# Fitting an antibody to an acidic face of ferredoxin

How can a binder cover a surface crowded with carboxylates? Acidic groups are costly to take out of water unless they find new partners, and on this bacterial ferredoxin they lie among hydrophobic side chains and accessible backbone. The binder is an antibody Fv. Every structure and every change in binding here comes from computation, not measurement.

Target sequence: MKVWIDQDLCTGDGLCEEIAPDVFTLLDDGLAYVRDKGKTLSDPGGVEGLAVVPAGQEDGTIESAEECPGECIFIEVD

Starting design: VH: EVQLQQSGPELVKPGASVKISCKASGYTFTKHLMNWVKQSHGKNLEWIGLISPYSGKTRYNQKFKGKATLTVDKSSRTAYMELLSLTSEDSAVYYCARNYIGIMALDVWGAGTTVTVSS VL: DIQMTQTTSSLSASLGDRVTISCRASQDIRIYLHWYQQKPDGTVNLLIFYTSRLQSGVPSRFSGSGSGTDYSLTISNLEQEDIATYFCQQNYNKLLTFGGGTKLEIK

The predicted pose of the binder on its target:
């Protein structure tokens, strides 16, 4: 499973970081970004900032996409 | 049952504007991005843009900036598209269509609204 | 912008045939390729998303494949209800673009 965030749609509410903190984080710009192996993919974000979801974090990633108010979380399912 | 109900056909004069509607039912309106798509004479589909019903944030195809304005009314679960300064090139069928959650594929489409621009 | 090309604008085939419709992207779009069916009455249905995943309720005679820039939709055992125009669509760059469509007719 892989995931990315559309920062243009992000509302910055932090719910995804609360649900899945190993996958998502908010940065100082008030926007959410994905993490890949502890590295935040912010240069660039978006589809170019595509992270591999760690084993066991798949359900939290799906929940984050479903609950994200801006509908800004996009998932690739293998 | 998930449905997108679009407003009826419009016959309008060049230079006028038109506002067409897309009423959602059977799902949580604010959980899915709403898209608008143009089809001219059975030709290619052209994506116009999208709007988040939650935040009101939009993204437009550059071709339609200044032509189309997307809005939503959460209380009536309705998305709107306004087309400005109409010409014969704006005569088309216009669809609303929602995203899948977490996917930029369009899983539910309205039946389309025919806009005819004639002098 | 990413251009989507369906070089075959129309196809004629017989009931029971296997038909393949092609779609080419102007650059690598990875898995971000989706297929739609537009019936003669104008009704549009999602058939396939992420190149090869069938939408719920779509018959298993529909399949999708491809990677990189080259993608295809295959209809096996063609039925009368498959008379439609088929469109591909990409979203790799957060913008949506459609192919020109392929009209399928039964002879």

Numbering is sequential along each chain and follows no antibody scheme. Binder residues are marked heavy or light, and all others belong to the target. Each mutant is compared with the running best, initially the starting design.

## 1. Light Lys94Ser

Problem: Does light Lys94Ser help or hurt predicted binding?

Solution: Neither, so the running best stands. In CDR-L3, light Lys94 lies against target Trp4 and Asp6 and forms salt bridges with Asp6 and Asp8. Serine offers just a hydrogen bond to Asp6, while light Asn93 gains contact with Val47. These gains may offset the lost charge pairs.

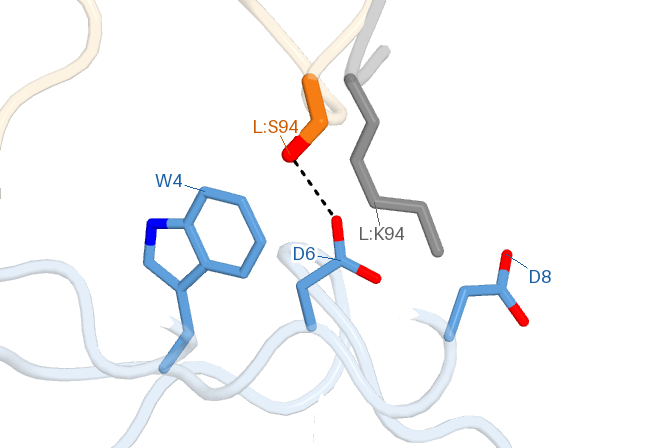
Light Lys94Ser is shown with the old side chain gray, the new one orange, and target Trp4, Asp6 and Asp8 blue. Only one of the repeated predictions is pictured each time, with dashes for its possible hydrogen bonds; the discussion ignores those that don't recur across predictions.

## 2. Heavy Tyr54Ile + light Tyr50Val

Problem: Is heavy Tyr54Ile + light Tyr50Val positive, negative or null for predicted affinity?

Solution: Negative, most likely, and the pair is dropped. Heavy Tyr54 in CDR-H2 covers target Thr11 and Pro69, while light Tyr50 in CDR-L2 touches Ile75 and hydrogen-bonds to its backbone. Shorter aliphatic side chains may miss these partners, but the mutant yields no reliable structure to check.

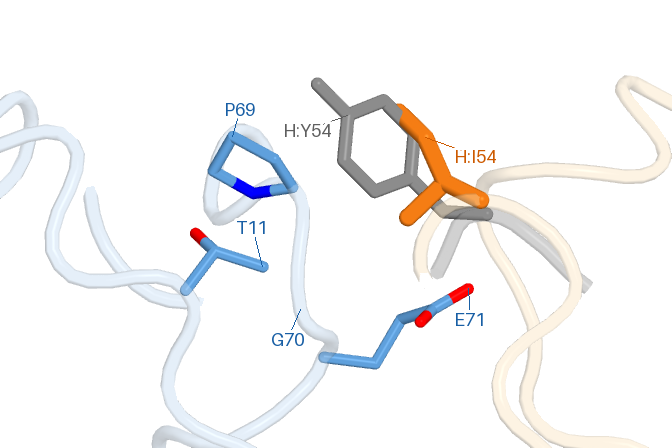
Heavy Tyr54Ile is shown with target Thr11, Pro69, Gly70 and Glu71.

## 3. Light Phe49Trp + light Tyr50Glu

Problem: Does light Phe49Trp + light Tyr50Glu hurt binding?

Solution: No, it is predicted to help, and both replacements are kept. Light Phe49, a framework residue, has no steady target contact, whereas the larger tryptophan reaches Val77. Light Glu50 trades tyrosine's Ile75 contacts for a hydrogen bond to the Val77 backbone, and light Arg53 loses its own bond there. Either replacement could supply the gain.

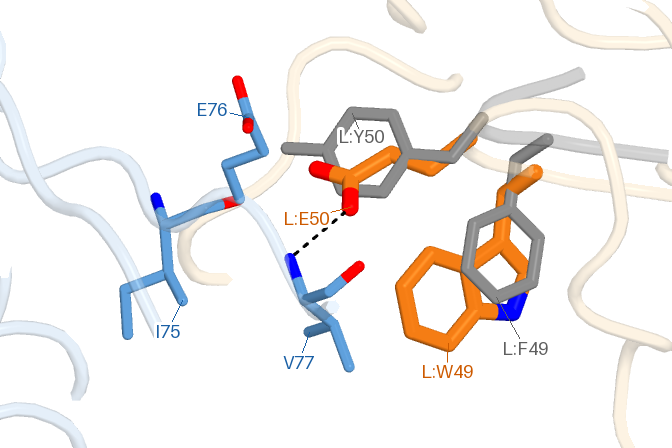
Light Tyr50Glu and light Phe49Trp are shown with target Ile75, Glu76 and Val77.

## 4. Heavy Ile103Thr + light Glu50Trp

Problem: Does heavy Ile103Thr + light Glu50Trp help or hurt?

Solution: It hurts predicted binding badly and is discarded. Heavy Ile103 in CDR-H3 only grazes target Phe74 and Ile75, while light Glu50 bonds to the Val77 backbone. Removing that carboxylate and putting a hydroxyl near hydrophobic residues could both be costly, though the mutant cannot be placed with confidence.

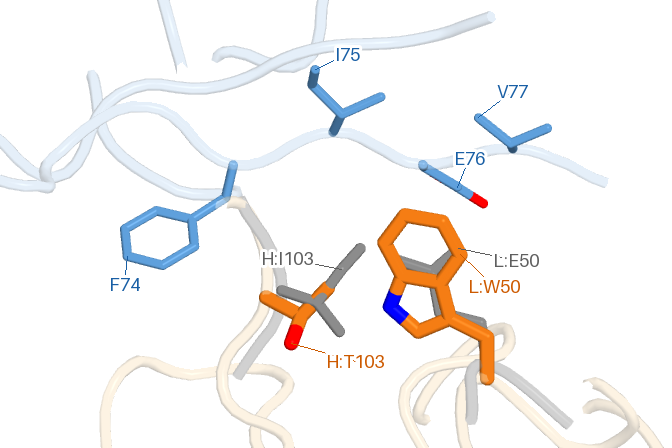
Light Glu50Trp and heavy Ile103Thr are shown with target Phe74 through Val77.

## 5. Heavy Tyr54Arg + heavy Ile101Leu + light Ile31Trp

Problem: How does heavy Tyr54Arg + heavy Ile101Leu + light Ile31Trp rate for affinity: positive, negative or null?

Solution: Strongly negative, by prediction, so none is kept. All three original residues lean on the target: heavy Tyr54 on Thr11 and Pro69, heavy Ile101 on Glu66, and light Ile31 on Glu76. Reshaping them together may spoil the fit, but no dependable model shows how.

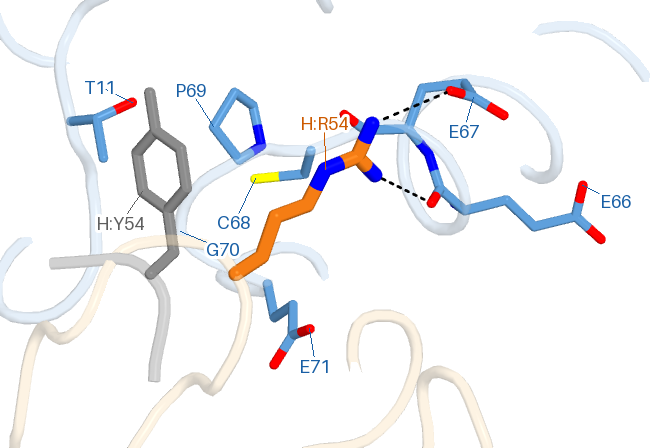
Heavy Tyr54Arg is shown with target Thr11 and Glu66 through Glu71.

## 6. Light Arg53His

Problem: Does light Arg53His hurt binding?

Solution: No, computed binding improves, making this the running best. Light Arg53 in CDR-L2 only brushes target Val77 and Asp78. Histidine settles against Val77 and hydrogen-bonds to its backbone. This lone replacement suggests that a compact polar ring suits the spot better than a long, flexible cation.

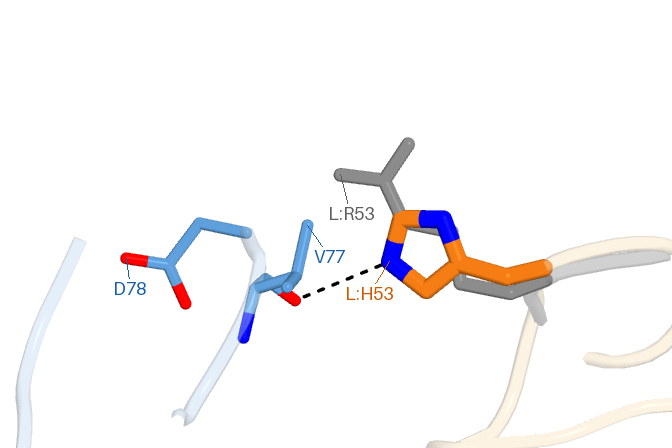
Light Arg53His is shown with target Val77 and Asp78.

## 7. Light Glu50Tyr + light Asn91Ala

Problem: Does light Glu50Tyr + light Asn91Ala help or hurt?

Solution: It hurts modelled binding and is dropped. Light Tyr50 regains its Ile75 contacts, but glutamate's contacts with Glu76 and Val77 vanish, as does the hydrogen bond from light His53. Light Ala91 loses asparagine's faint touch on Trp4, to which light Tyr32 now bonds. The losses at Val77 plausibly outweigh the gains.

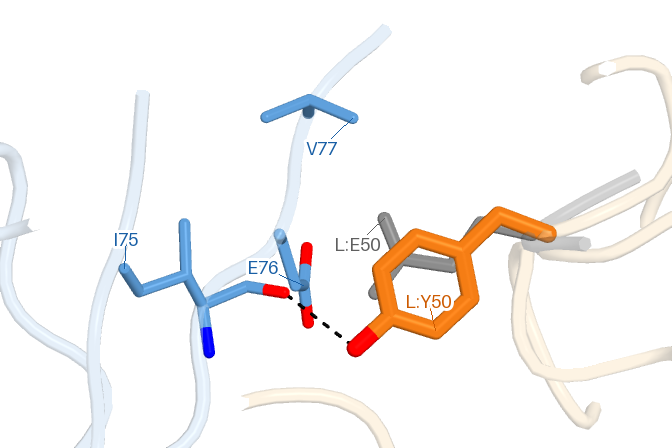
Light Glu50Tyr is shown with target Ile75, Glu76 and Val77.

## 8. Light Trp49Phe + light Glu50Tyr

Problem: Is light Trp49Phe + light Glu50Tyr positive, negative or null for predicted affinity?

Solution: Negative, most likely, so the running best stands. Light Tyr50 contacts target Ile75 and Glu76 and bonds to the Ile75 backbone. However, Val77 loses its packing against light Trp49 and its hydrogen bonds with light Glu50 and light His53. This reversal of mutant 3 again suggests that holding Val77 matters.

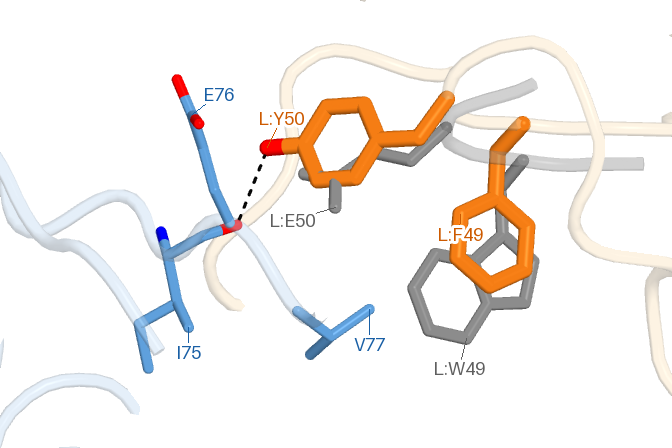
Light Glu50Tyr and light Trp49Phe are shown with target Ile75, Glu76 and Val77.

## 9. Heavy Lys31Arg + heavy Tyr54Gly + light Glu50Trp

Problem: Does heavy Lys31Arg + heavy Tyr54Gly + light Glu50Trp hurt binding?

Solution: Yes, predicted binding weakens, and none is kept. Heavy Arg31 retains the Glu67 salt bridge and adds Glu66 contacts. Heavy Gly54 gives up the ring that covers Thr11 and Pro69, and neighboring contacts rearrange. Light Trp50 spreads over Ile75 through Val77, but Val77 loses its backbone hydrogen bonds and its contact with light Trp49. Either site could explain the decline.

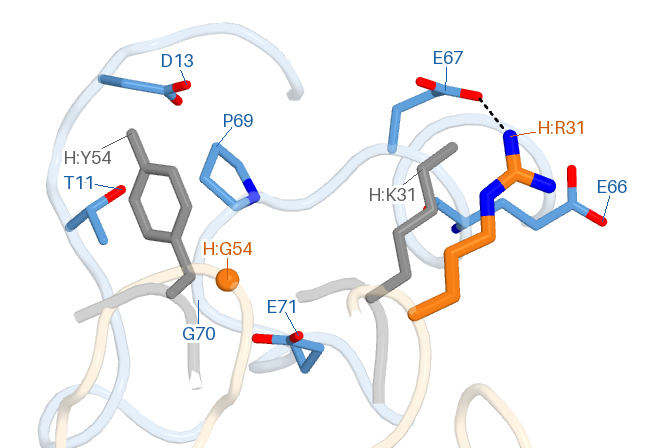
Heavy Lys31Arg and heavy Tyr54Gly are shown with target residues including Thr11, Glu66, Glu67 and Pro69.

## 10. Heavy Met104Glu + light His53Trp

Problem: Does heavy Met104Glu + light His53Trp help or hurt?

Solution: It is predicted to hurt and is set aside. Heavy Glu104 in CDR-H3 still meets target Phe74, and light Trp53 preserves histidine's Val77 contacts, but heavy Arg59 loses its salt bridge to Asp8. A carboxylate against a phenyl ring on an acidic surface is a likely liability, although its effect is not isolated.

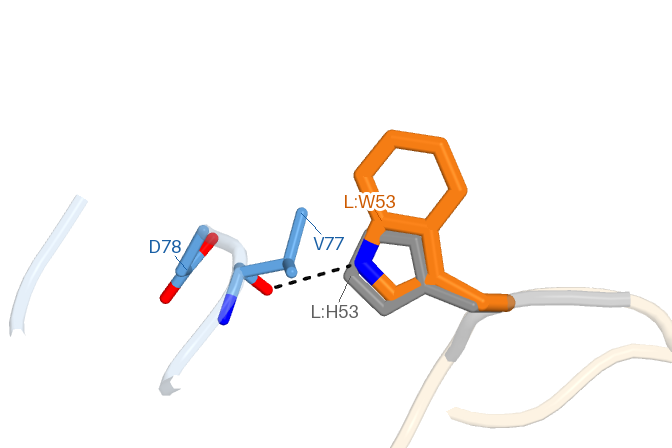
Light His53Trp is shown with target Val77 and Asp78.

## 11. Heavy His32Arg + heavy Met104Leu + light Tyr32Arg

Problem: How does heavy His32Arg + heavy Met104Leu + light Tyr32Arg rate for computed affinity: positive, negative or null?

Solution: Positive, most likely, and all three carry forward. In CDR-L1, light Arg32 swaps tyrosine's hydrogen bond with Glu76 for a salt bridge and touches Trp4 instead of Val47. Heavy Leu104 keeps Phe74 and adds Trp4. Heavy Arg32, like histidine, only skims Glu71. Charge pairing, hydrophobic fit and added packing by other light-chain residues may all contribute.

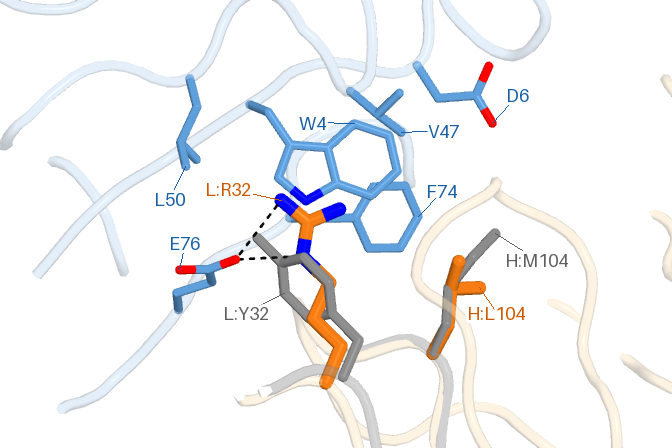
Light Tyr32Arg and heavy Met104Leu are shown with target residues including Trp4, Val47, Phe74 and Glu76.

## 12. Heavy Gly102Phe + light Arg32Phe

Problem: Does heavy Gly102Phe + light Arg32Phe hurt binding?

Solution: Yes, it hurts predicted binding and is dropped. Heavy Phe102 keeps glycine's backbone hydrogen bond with target Ile75 and adds packing against Ala65 and Ile75. Light Phe32 still touches Glu76 but forfeits the salt bridge and the Trp4 contact, while other light-chain contacts shift or disappear. The added hydrophobic surface apparently cannot compensate.

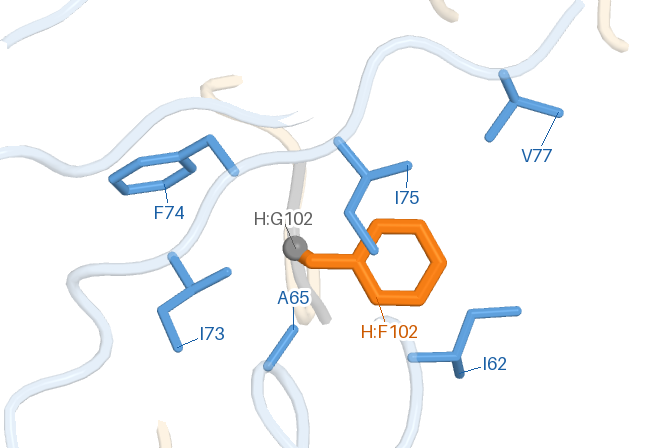
Heavy Gly102Phe is shown with target residues including Ala65, Phe74 and Ile75.

## 13. Heavy Arg32Thr + heavy Leu33Met + heavy Arg59Lys

Problem: Does heavy Arg32Thr + heavy Leu33Met + heavy Arg59Lys help or hurt?

Solution: It hurts computed binding severely, so the running best stays. Heavy Arg32 has little target contact, but heavy Leu33 rests on Leu9 and Glu71, and heavy Arg59 pairs with Asp6 and Asp8. Lysine may span those acids less well than arginine's broad guanidinium. Without a trustworthy structure, the cause remains open.

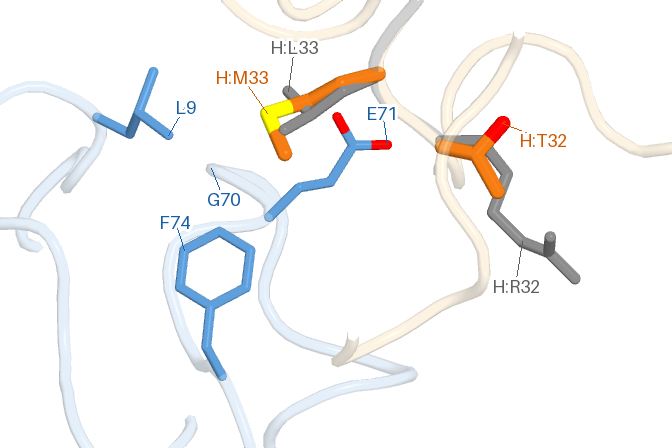
Heavy Leu33Met and heavy Arg32Thr are shown with target Leu9, Gly70, Glu71 and Phe74.

## 14. Heavy Ser55Tyr + heavy Leu104Arg

Problem: Is heavy Ser55Tyr + heavy Leu104Arg positive, negative or null for predicted affinity?

Solution: Strongly negative, most likely, and neither is kept. Heavy Tyr55 takes over Thr11, which serine only grazes, from heavy Tyr54. Heavy Arg104 retains Phe74 and gains a salt bridge to Asp6, but leaves Trp4, while light Lys94 loses Trp4 and Val47. Placing charge in this aromatic patch may cost more than the bridge repays.

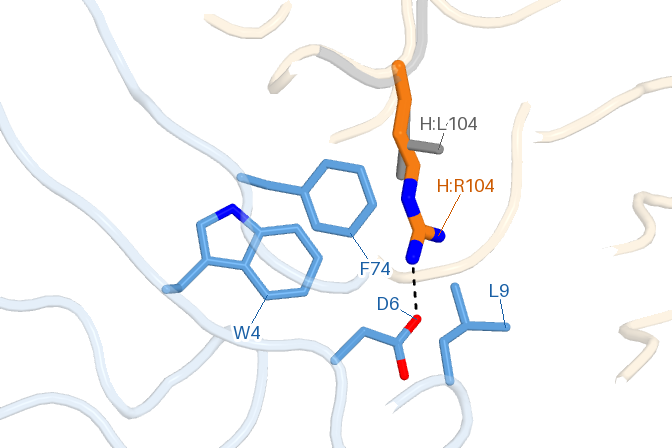
Heavy Leu104Arg is shown with target Trp4, Asp6, Leu9 and Phe74.

## 15. Heavy Tyr100Lys + light Asn91Ser

Problem: Does heavy Tyr100Lys + light Asn91Ser hurt binding?

Solution: No, it is predicted to help and becomes the running best. Neither position, in CDR-H3 and CDR-L3 respectively, steadily touches the target before or after, so contacts do not explain the gain. Long-range attraction between lysine and the acidic target is one possibility.

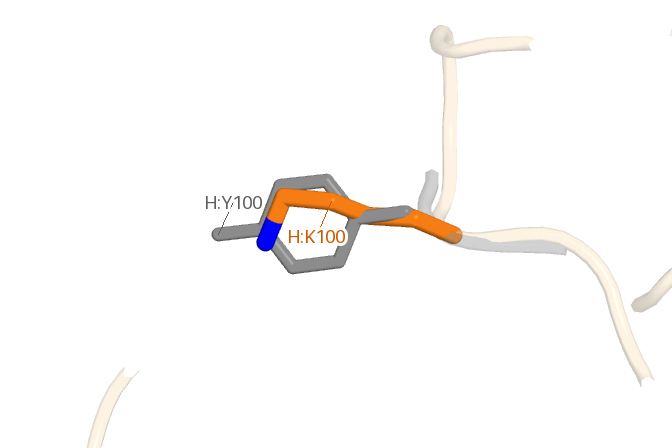
Heavy Tyr100Lys is shown with no target residue close enough to draw.

## What this target wants

The best design overall combines mutants 3, 6, 11 and 15. Its predicted binding is far better than that of the start, and its interface is modelled with moderate confidence.

Final design: VH: EVQLQQSGPELVKPGASVKISCKASGYTFTKRLMNWVKQSHGKNLEWIGLISPYSGKTRYNQKFKGKATLTVDKSSRTAYMELLSLTSEDSAVYYCARNKIGILALDVWGAGTTVTVSS VL: DIQMTQTTSSLSASLGDRVTISCRASQDIRIRLHWYQQKPDGTVNLLIWETSHLQSGVPSRFSGSGSGTDYSLTISNLEQEDIATYFCQQSYNKLLTFGGGTKLEIK

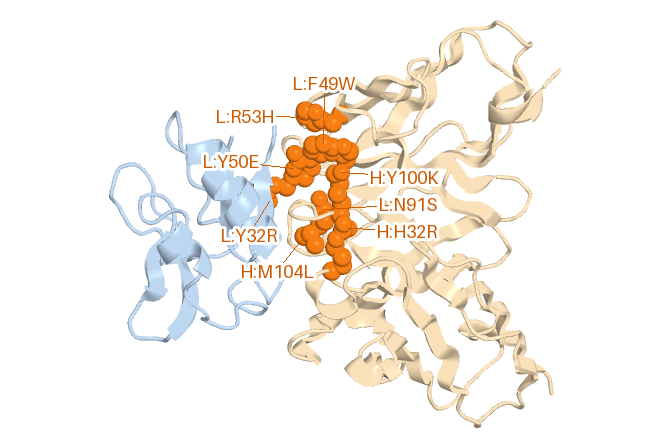
The final complex is shown with the target pale blue, the binder pale orange and side chains that differ from the start as orange spheres.

The predictions favor positive side chains aimed at particular acids: light Arg32 and light Arg30 at Glu76, heavy Arg59 at Asp6 and Asp8, and heavy Lys31 at Glu67. Not every salt bridge appears essential, since serine serves about as well as light Lys94.

They also favor holding the target's backbone. Heavy Gly102 bonds to Ile75, while the polar light Glu50 and light His53 bond to Val77, with the large ring of light Trp49 alongside. Nonpolar patches are matched by hydrophobic partners: heavy Leu104 on Trp4 and Phe74, heavy Leu33 on Leu9, and heavy Tyr54 on Thr11 and Pro69.

The predictions disfavor either charge at heavy position 104, loss of the ring at heavy position 54, and aromatic replacements for light Glu50. Each of these warnings comes from mutants with several replacements, so it reflects a recurring pattern rather than an isolated effect.